Biochemist: The target is a polymerase beta nucleotidyltransferase domain-containing protein from Bacillales, possibly just one domain of it, and the binder is a nanobody.

The target sequence: MKDERREQLLKQLRGIVTDVLDSENVQVYLFGSWARKEEKGSSDIDIAINPGDGEISPKKWLELLEKVEESTIPYNADIVDMKKVNVKLGESIKREGILWKDFKNE

The starting nanobody: EVQLVESGGGLVQPGGSLRLSCAASDYTFSDYIVGWYRQAPGKGREFVAAIFSADNTNYADSVKGRFTISRDNSKNTVYLQMNSLRAEDTAVYYCAAYNPRRHSGLYWGQGTQVTVSS

The predicted pose of the binder on its target:
Amino acid sequence: MKDERREQLLKQLRGIVTDVLDSENVQVYLFGSWARKEEKGSSDIDIAINPGDGEISPKKWLELLEKVEESTIPYNADIVDMKKVNVKLGESIKREGILWKDFKNE
Amino acid sequence: EVQLVESGGGLVQPGGSLRLSCAASDYTFSDYIVGWYRQAPGKGREFVAAIFSADNTNYADSVKGRFTISRDNSKNTVYLQMNSLRAEDTAVYYCAAYNPRRHSGLYWGQGTQVTVSS
């Protein structure tokens, strides 16, 4: 995949995800093969949401998934809740993930 | 992978009631966020209600006070109780489910028709 096309796709996906979650006090990470620049032509784009001590409403979760599904992005996006993944994966995401959105300052 | 099967649709008069069911094949369905959407002829699909747990639900403004979403995890089923039905509630109703714990896409059922007509 050309680097320019890759960056345009990730920018588009980041825009969708952060717009839907704009009002939420959450972190968003890109992780997995796309974060490591090791993606193959069929690789899903892995996204993690860390709600910290809060939570995201079921409507907001479904809205996020619906918006990504409706997009023109030709890859599946796997979006997981960091509160519900195993500890090893959660630590790996914090260590190696690319932060797309951070908690709001207070 | 999960299969979702909606049931309970039908023809009712205005003011009537129906209960829709969304049954799942996955025994971990209690981990899923589940929603109901509807699509009337010539219109886009619209959000109706969503549930994670009994204390964590959402409703579209147009159905608040008339519709109630609930779940019975022992039966791997989510329900939509629809009261005080109106003509504008006529649509195909779809169940959608997402497991935020695992790599999974948004799963959709096949839909069940609800027709509110005098």

Numbering runs sequentially along each chain, with no antibody scheme. What is the site like?

Structural biologist: The target offers a helical stretch with hydrophobic Pro58, Trp61, Leu62 and Leu65 alongside charged Lys59, Glu66 and Glu69. Next to it lie a strand, Ala77 to Asp81, and a loop carrying Lys84. There are no binding measurements here; every structure and effect is a computed prediction.

Biochemist: The opening trial is p.Ala50Asp, in the binder's CDR2. What happens?

Structural biologist: It comes out far behind the starting design in the prediction. Ala50 rests against target Pro58, whereas with aspartate the complex cannot be placed reliably. Pressing a charge against a nonpolar ring is probably costly.

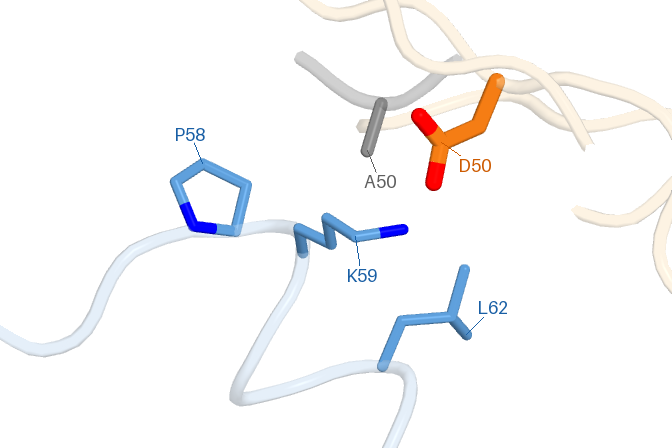
Close-up of p.Ala50Asp with target Pro58, Lys59 and Leu62; in the close-ups, old side chains are gray, new ones orange and target residues blue. Dashes in these pictures mark polar contacts in a single prediction; the discussion ignores those that don't recur across predictions.

Biochemist: What about p.Phe52Asp in CDR2 with p.Tyr98His in CDR3?

Structural biologist: The predicted effect is positive, and this becomes the current lead. Phe52 lies against target Lys84; Asp52 instead meets Pro58, close to the like-charged Glu55. His98 keeps the tyrosine's contacts with target Trp61 and Leu65 and its hydrogen bond to the Ile79 backbone. Binder Ser53 and Arg101 gain hydrogen bonds to Lys84, though binder His103 loses one to Asp78. Neither mutation can be credited alone.

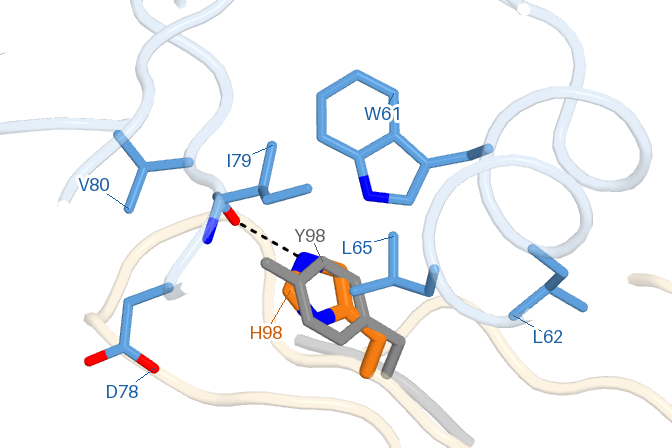
Close-up of p.Tyr98His with target Trp61, Leu62, Leu65 and Asp78 to Val80.

Biochemist: On that background, how does p.Ser104Asp in CDR3 fare?

Structural biologist: It falls behind in the prediction. Ser104 brushes target Leu65 and the strand from Ala77 to Ile79, while aspartate only grazes Asp78. Bringing like charges together is a plausible cause.

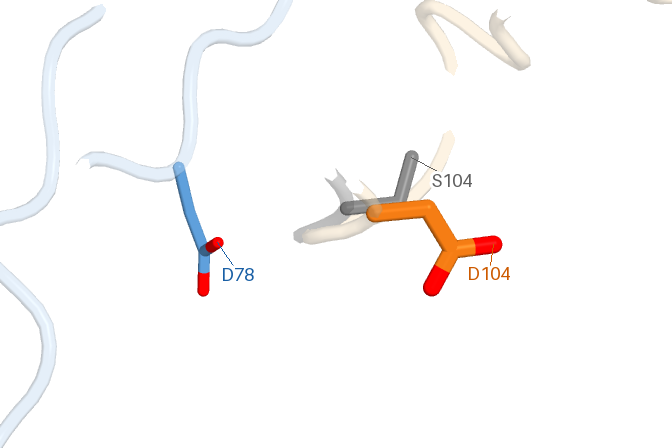
Close-up of p.Ser104Asp with target Asp78.

Biochemist: And p.Ala50Pro?

Structural biologist: Its predicted effect is negative. Proline retains target Pro58 and adds Lys59, but binder Asn56 loses its hydrogen bond to Glu55, and binder Asn58 loses its bond to the Lys59 backbone. The rigid ring may distort the surrounding CDR2.

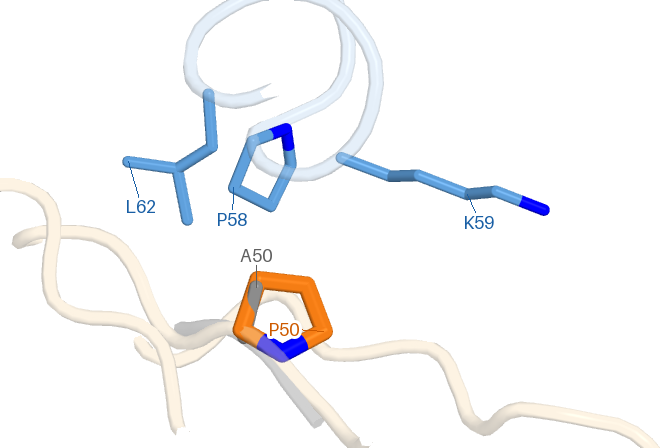
Close-up of p.Ala50Pro with target Pro58, Lys59 and Leu62.

Biochemist: Suppose p.Thr57Arg in CDR2 joins p.Pro100Leu and p.Leu106Ile in CDR3?

Structural biologist: The combination comes out behind in the prediction. Arg57 gives up threonine's faint contact with target Pro58, while Ile106 keeps Leu65 and Glu66. Leu100 touches target Trp61 and Lys84 but lacks proline's backbone-to-backbone hydrogen bond with Asp81. Binder His98 also loses hold of Trp61 and Ile79. CDR3 may sit less well, though the blame cannot be divided.

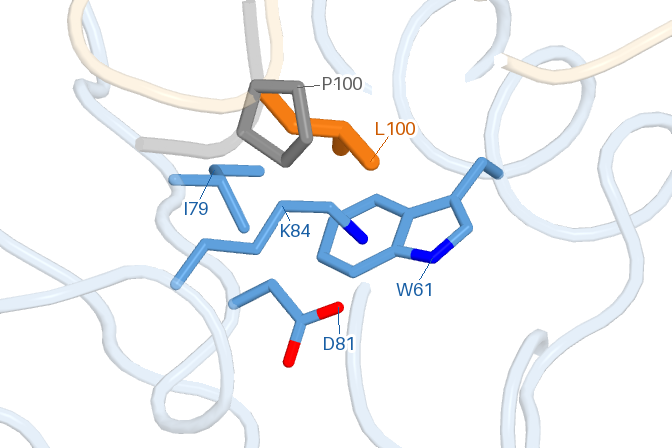
Close-up of p.Pro100Leu with target Trp61, Ile79, Asp81 and Lys84.

Biochemist: What comes of p.Asp52Asn, p.Arg101Ile and p.Ser104Gly together?

Structural biologist: They come out ahead in the prediction and are carried forward in the current lead. Asn52 stays on target Pro58 without a charge near Glu55. Ile101 loses arginine's hydrogen bond to the Lys84 backbone but still lies against that lysine, now without a competing positive charge. The Gly104 backbone hydrogen-bonds to target Asp78, and binder His103 regains its bond there. Any of these could contribute.

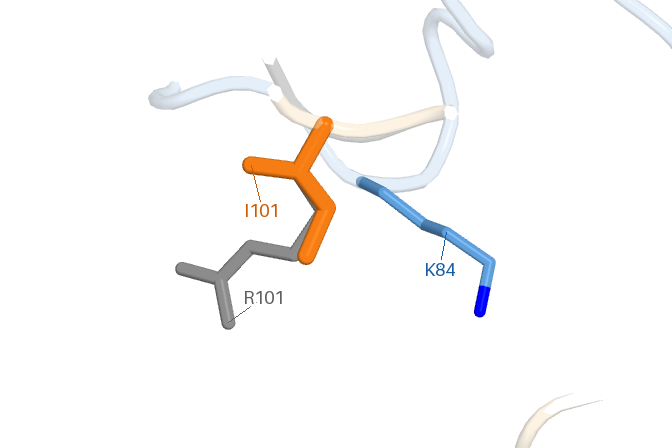
Close-up of p.Arg101Ile with target Lys84.

Biochemist: How does p.Gly104Tyr compare?

Structural biologist: Here the predicted effect is negative. Tyrosine hydrogen-bonds to target Asp44 and contacts Asn76 and Asp78, but glycine's backbone bond goes, as do the bonds from binder His98 to Ile79 and His103 to Asp78. The bulk probably keeps the loop from settling against the strand.

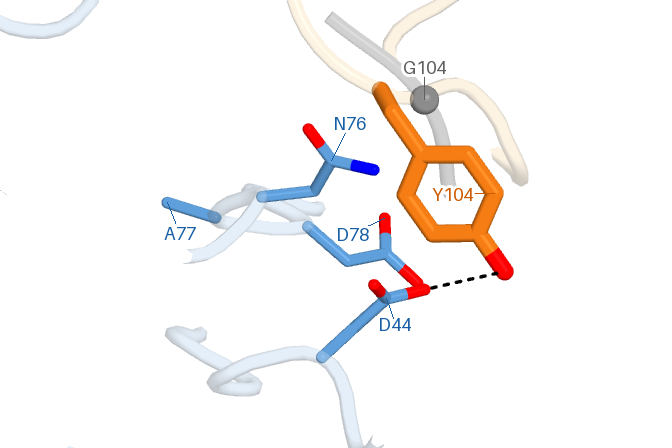
Close-up of p.Gly104Tyr with target Asp44 and Asn76 to Asp78.

Biochemist: What does the reversal p.Asn52Asp do?

Structural biologist: It comes out level in the prediction, so Asn52 stays. Both residues rest on target Pro58. That suggests the previous gain owes more to the mutations at 101 and 104 than to removing this charge.

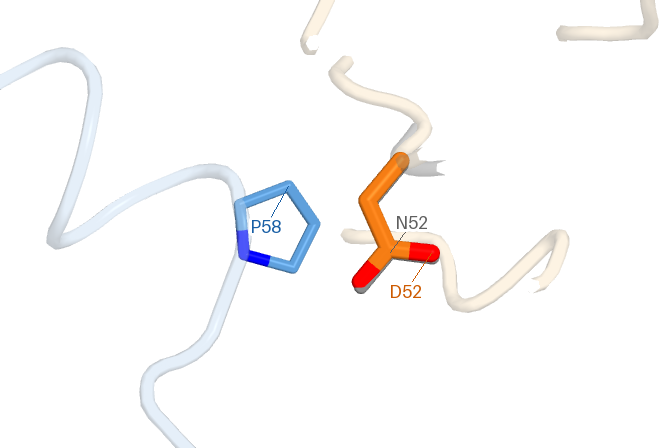
Close-up of p.Asn52Asp with target Pro58.

Biochemist: And p.Thr57Met?

Structural biologist: The predicted effect is neutral, and threonine is kept. Either side chain only skims target Pro58, so the position appears peripheral.

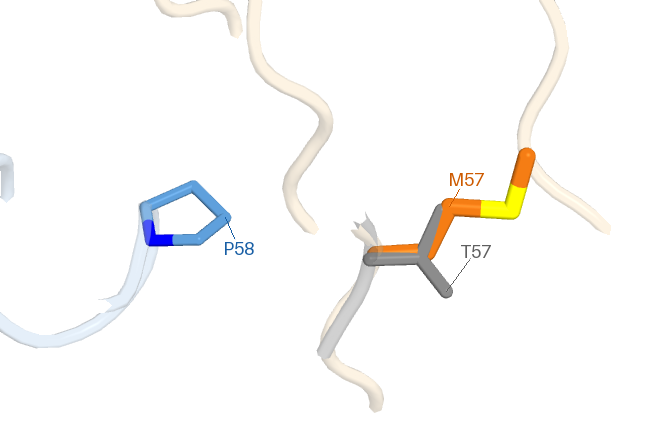
Close-up of p.Thr57Met with target Pro58.

Biochemist: Next is p.Gly35Asp in CDR1 with p.Ile101Tyr. What is the result?

Structural biologist: The predicted effect is strongly negative. In the current lead, Gly35 just reaches target Leu62 and Ile101 lies against Lys84; the variant has no trustworthy binding arrangement. A carboxylate crowded against leucine is a reasonable suspect, but this trial does not isolate it.

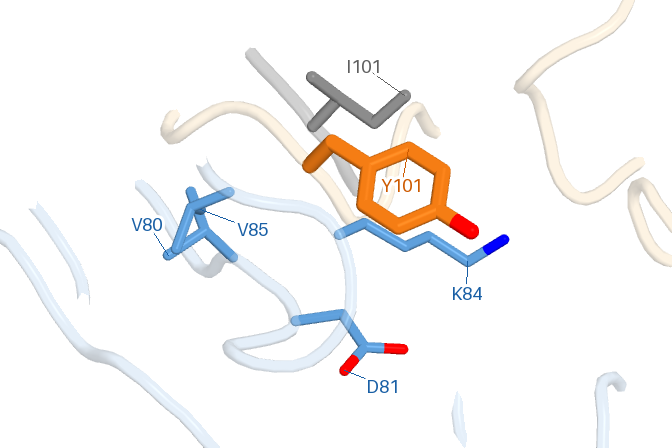
Close-up of p.Ile101Tyr, with the variant laid onto the earlier design's pose, showing target Val80, Asp81, Lys84 and Val85.

Biochemist: What about p.His103Gly in CDR3?

Structural biologist: This mutation comes out ahead in the prediction and joins the current lead. Histidine touches and hydrogen-bonds to target Asp78, whereas glycine merely brushes Asp78, Ile79 and Val80. The contacts do not explain the gain. Perhaps a smaller, more flexible residue lets the loop follow the strand with less strain.

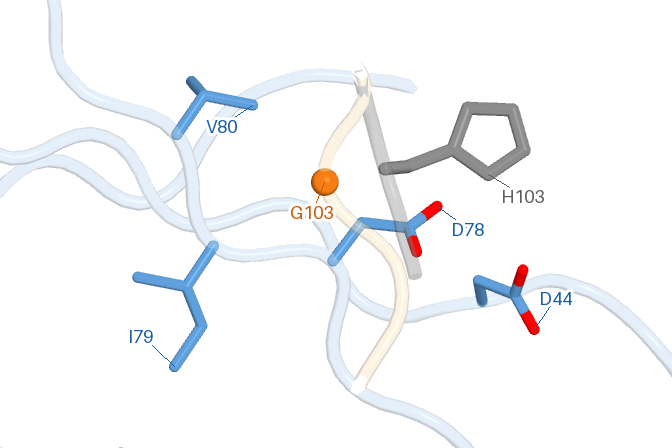
Close-up of p.His103Gly with target Asp44 and Asp78 to Val80.

Biochemist: How do p.Ile101Val and p.Leu106Tyr do as a pair?

Structural biologist: They land behind in the prediction. Val101 still meets target Lys84, and Tyr106 extends leucine's reach from Leu65 and Glu66 to Leu62 and Glu69. However, binder framework Tyr37 loses its contact and hydrogen bond with Glu66, and binder Pro100 leaves Lys84. The new ring may displace Tyr37, although valine could share responsibility.

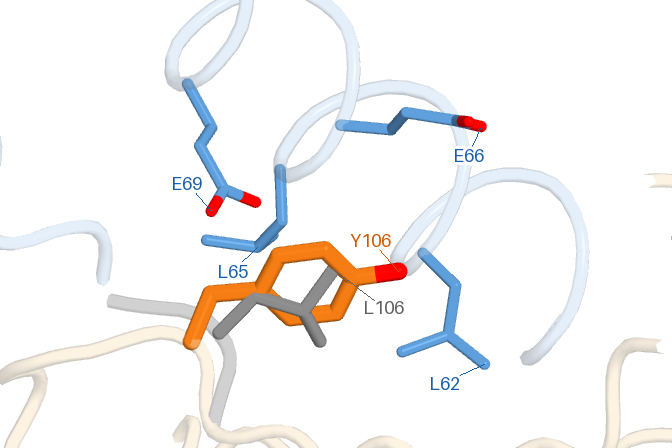
Close-up of p.Leu106Tyr with target Leu62, Leu65, Glu66 and Glu69.

Biochemist: And p.His98Met?

Structural biologist: It draws level in the prediction, and histidine remains. Methionine covers target Trp61 and Leu65 without the hydrogen bond to Ile79. The bonds from binder Tyr37 to Glu66 and Asn56 to Glu55 also vanish. Covering the hydrophobic patch therefore seems to matter more than these polar links.

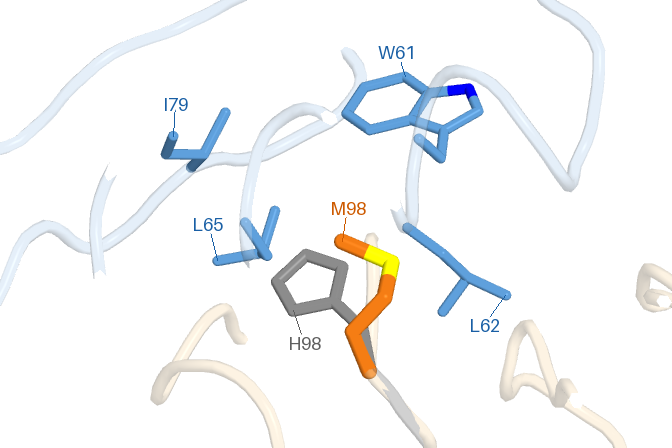
Close-up of p.His98Met with target Trp61, Leu62, Leu65 and Ile79.

Biochemist: What if p.His98Tyr and p.Gly103His restore starting residues, together with p.Ile101Gly?

Structural biologist: That set has a negative predicted effect. Tyr98 matches histidine's contacts, and His103 recovers its hydrogen bond to target Asp78, but Gly101 hardly reaches Lys84 and Val85. Losing isoleucine's contact may hurt, and so may undoing the favorable glycine at 103.

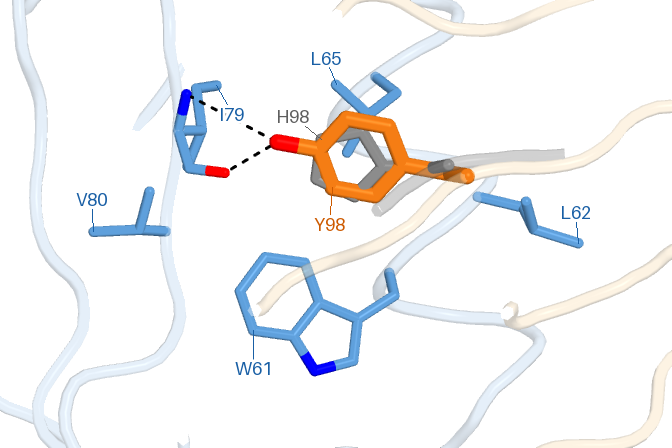
Close-up of p.His98Tyr with target Trp61, Leu62, Leu65, Ile79 and Val80.

Biochemist: Where does p.Ile101Tyr with p.Gly103Arg come out?

Structural biologist: Behind the current lead in the prediction. Tyr101 keeps contact with target Lys84. Arg103 lies against Asp78 and forms a salt bridge with target Asp46, and binder Arg45 gains one with Glu70. Yet binder Ser53 and Pro100 both let go of Lys84, so the larger residues may spoil the fit. Tyr101 does permit a modelled complex here, which points toward Asp35 in the earlier collapse.

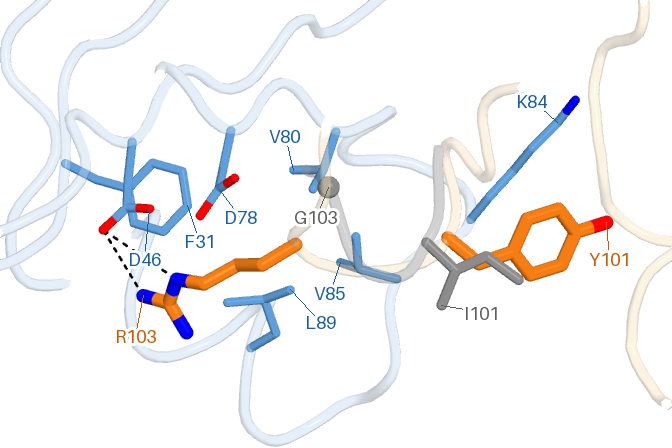
Close-up of p.Gly103Arg and p.Ile101Tyr with target Phe31, Asp46, Asp78, Val80, Lys84, Val85 and Leu89.

Biochemist: And p.Pro100Phe?

Structural biologist: The predicted effect is negative. Phenylalanine preserves proline's contacts with target Trp61 and Lys84 and the backbone bond to Asp81, against which it now also rests. Binder Ser53 loses its hydrogen bond to Lys84. Proline's compact rigidity may shape the loop better, which would also fit the leucine variant.

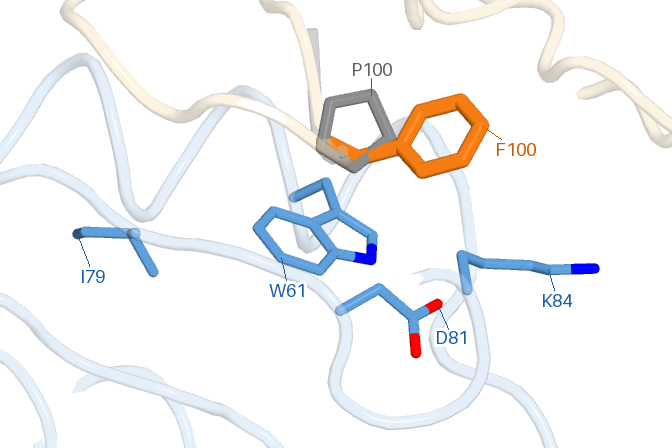
Close-up of p.Pro100Phe with target Trp61, Ile79, Asp81 and Lys84.

Biochemist: Which design is best overall?

Structural biologist: The one carrying p.Phe52Asn, p.Tyr98His, p.Arg101Ile, p.His103Gly and p.Ser104Gly relative to the start. It comes out far ahead of the starting design in the prediction, with a confidently modelled interface.

Its sequence: EVQLVESGGGLVQPGGSLRLSCAASDYTFSDYIVGWYRQAPGKGREFVAAINSADNTNYADSVKGRFTISRDNSKNTVYLQMNSLRAEDTAVYYCAAHNPIRGGGLYWGQGTQVTVSS

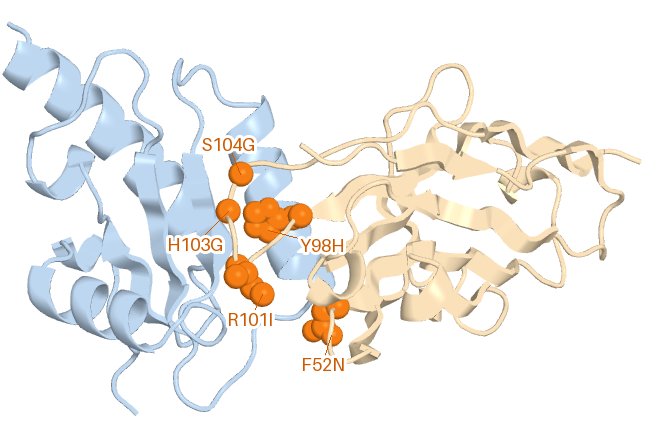
The whole final complex, with the target pale blue, the binder pale orange and side chains that differ from the start as orange spheres.

Biochemist: So what does this target want from a binder?

Structural biologist: The predictions favor close coverage of its hydrophobic helical face. Binder Ile33, Ala50, Asn52 and Asn58 surround target Pro58, with alanine preferred at 50. Binder Ile33, His98 and Pro100 cover Trp61, and His98 and Leu106 cover Leu65; methionine serves about as well at 98. From the framework, Phe47 meets target Lys59, while Tyr37 and Trp108 hydrogen-bond to Glu66 and Glu69.

Along the target's strand, they favor a compact CDR3 using its backbone: proline at 100 bonding to Asp81, and glycines at 103 and 104 beside Asp78. Target Lys84 is held by nonpolar Ile101 and a hydrogen bond from Ser53. Binder positions 52 and 57 tolerate the single swaps tried.

They disfavor aspartate at binder positions 50, 104 and probably 35, proline at 50, and bulky replacements at 100, 104 and possibly 103 and 106. Extra hydrogen bonds or salt bridges bring no predicted benefit in variants that disturb the existing fit.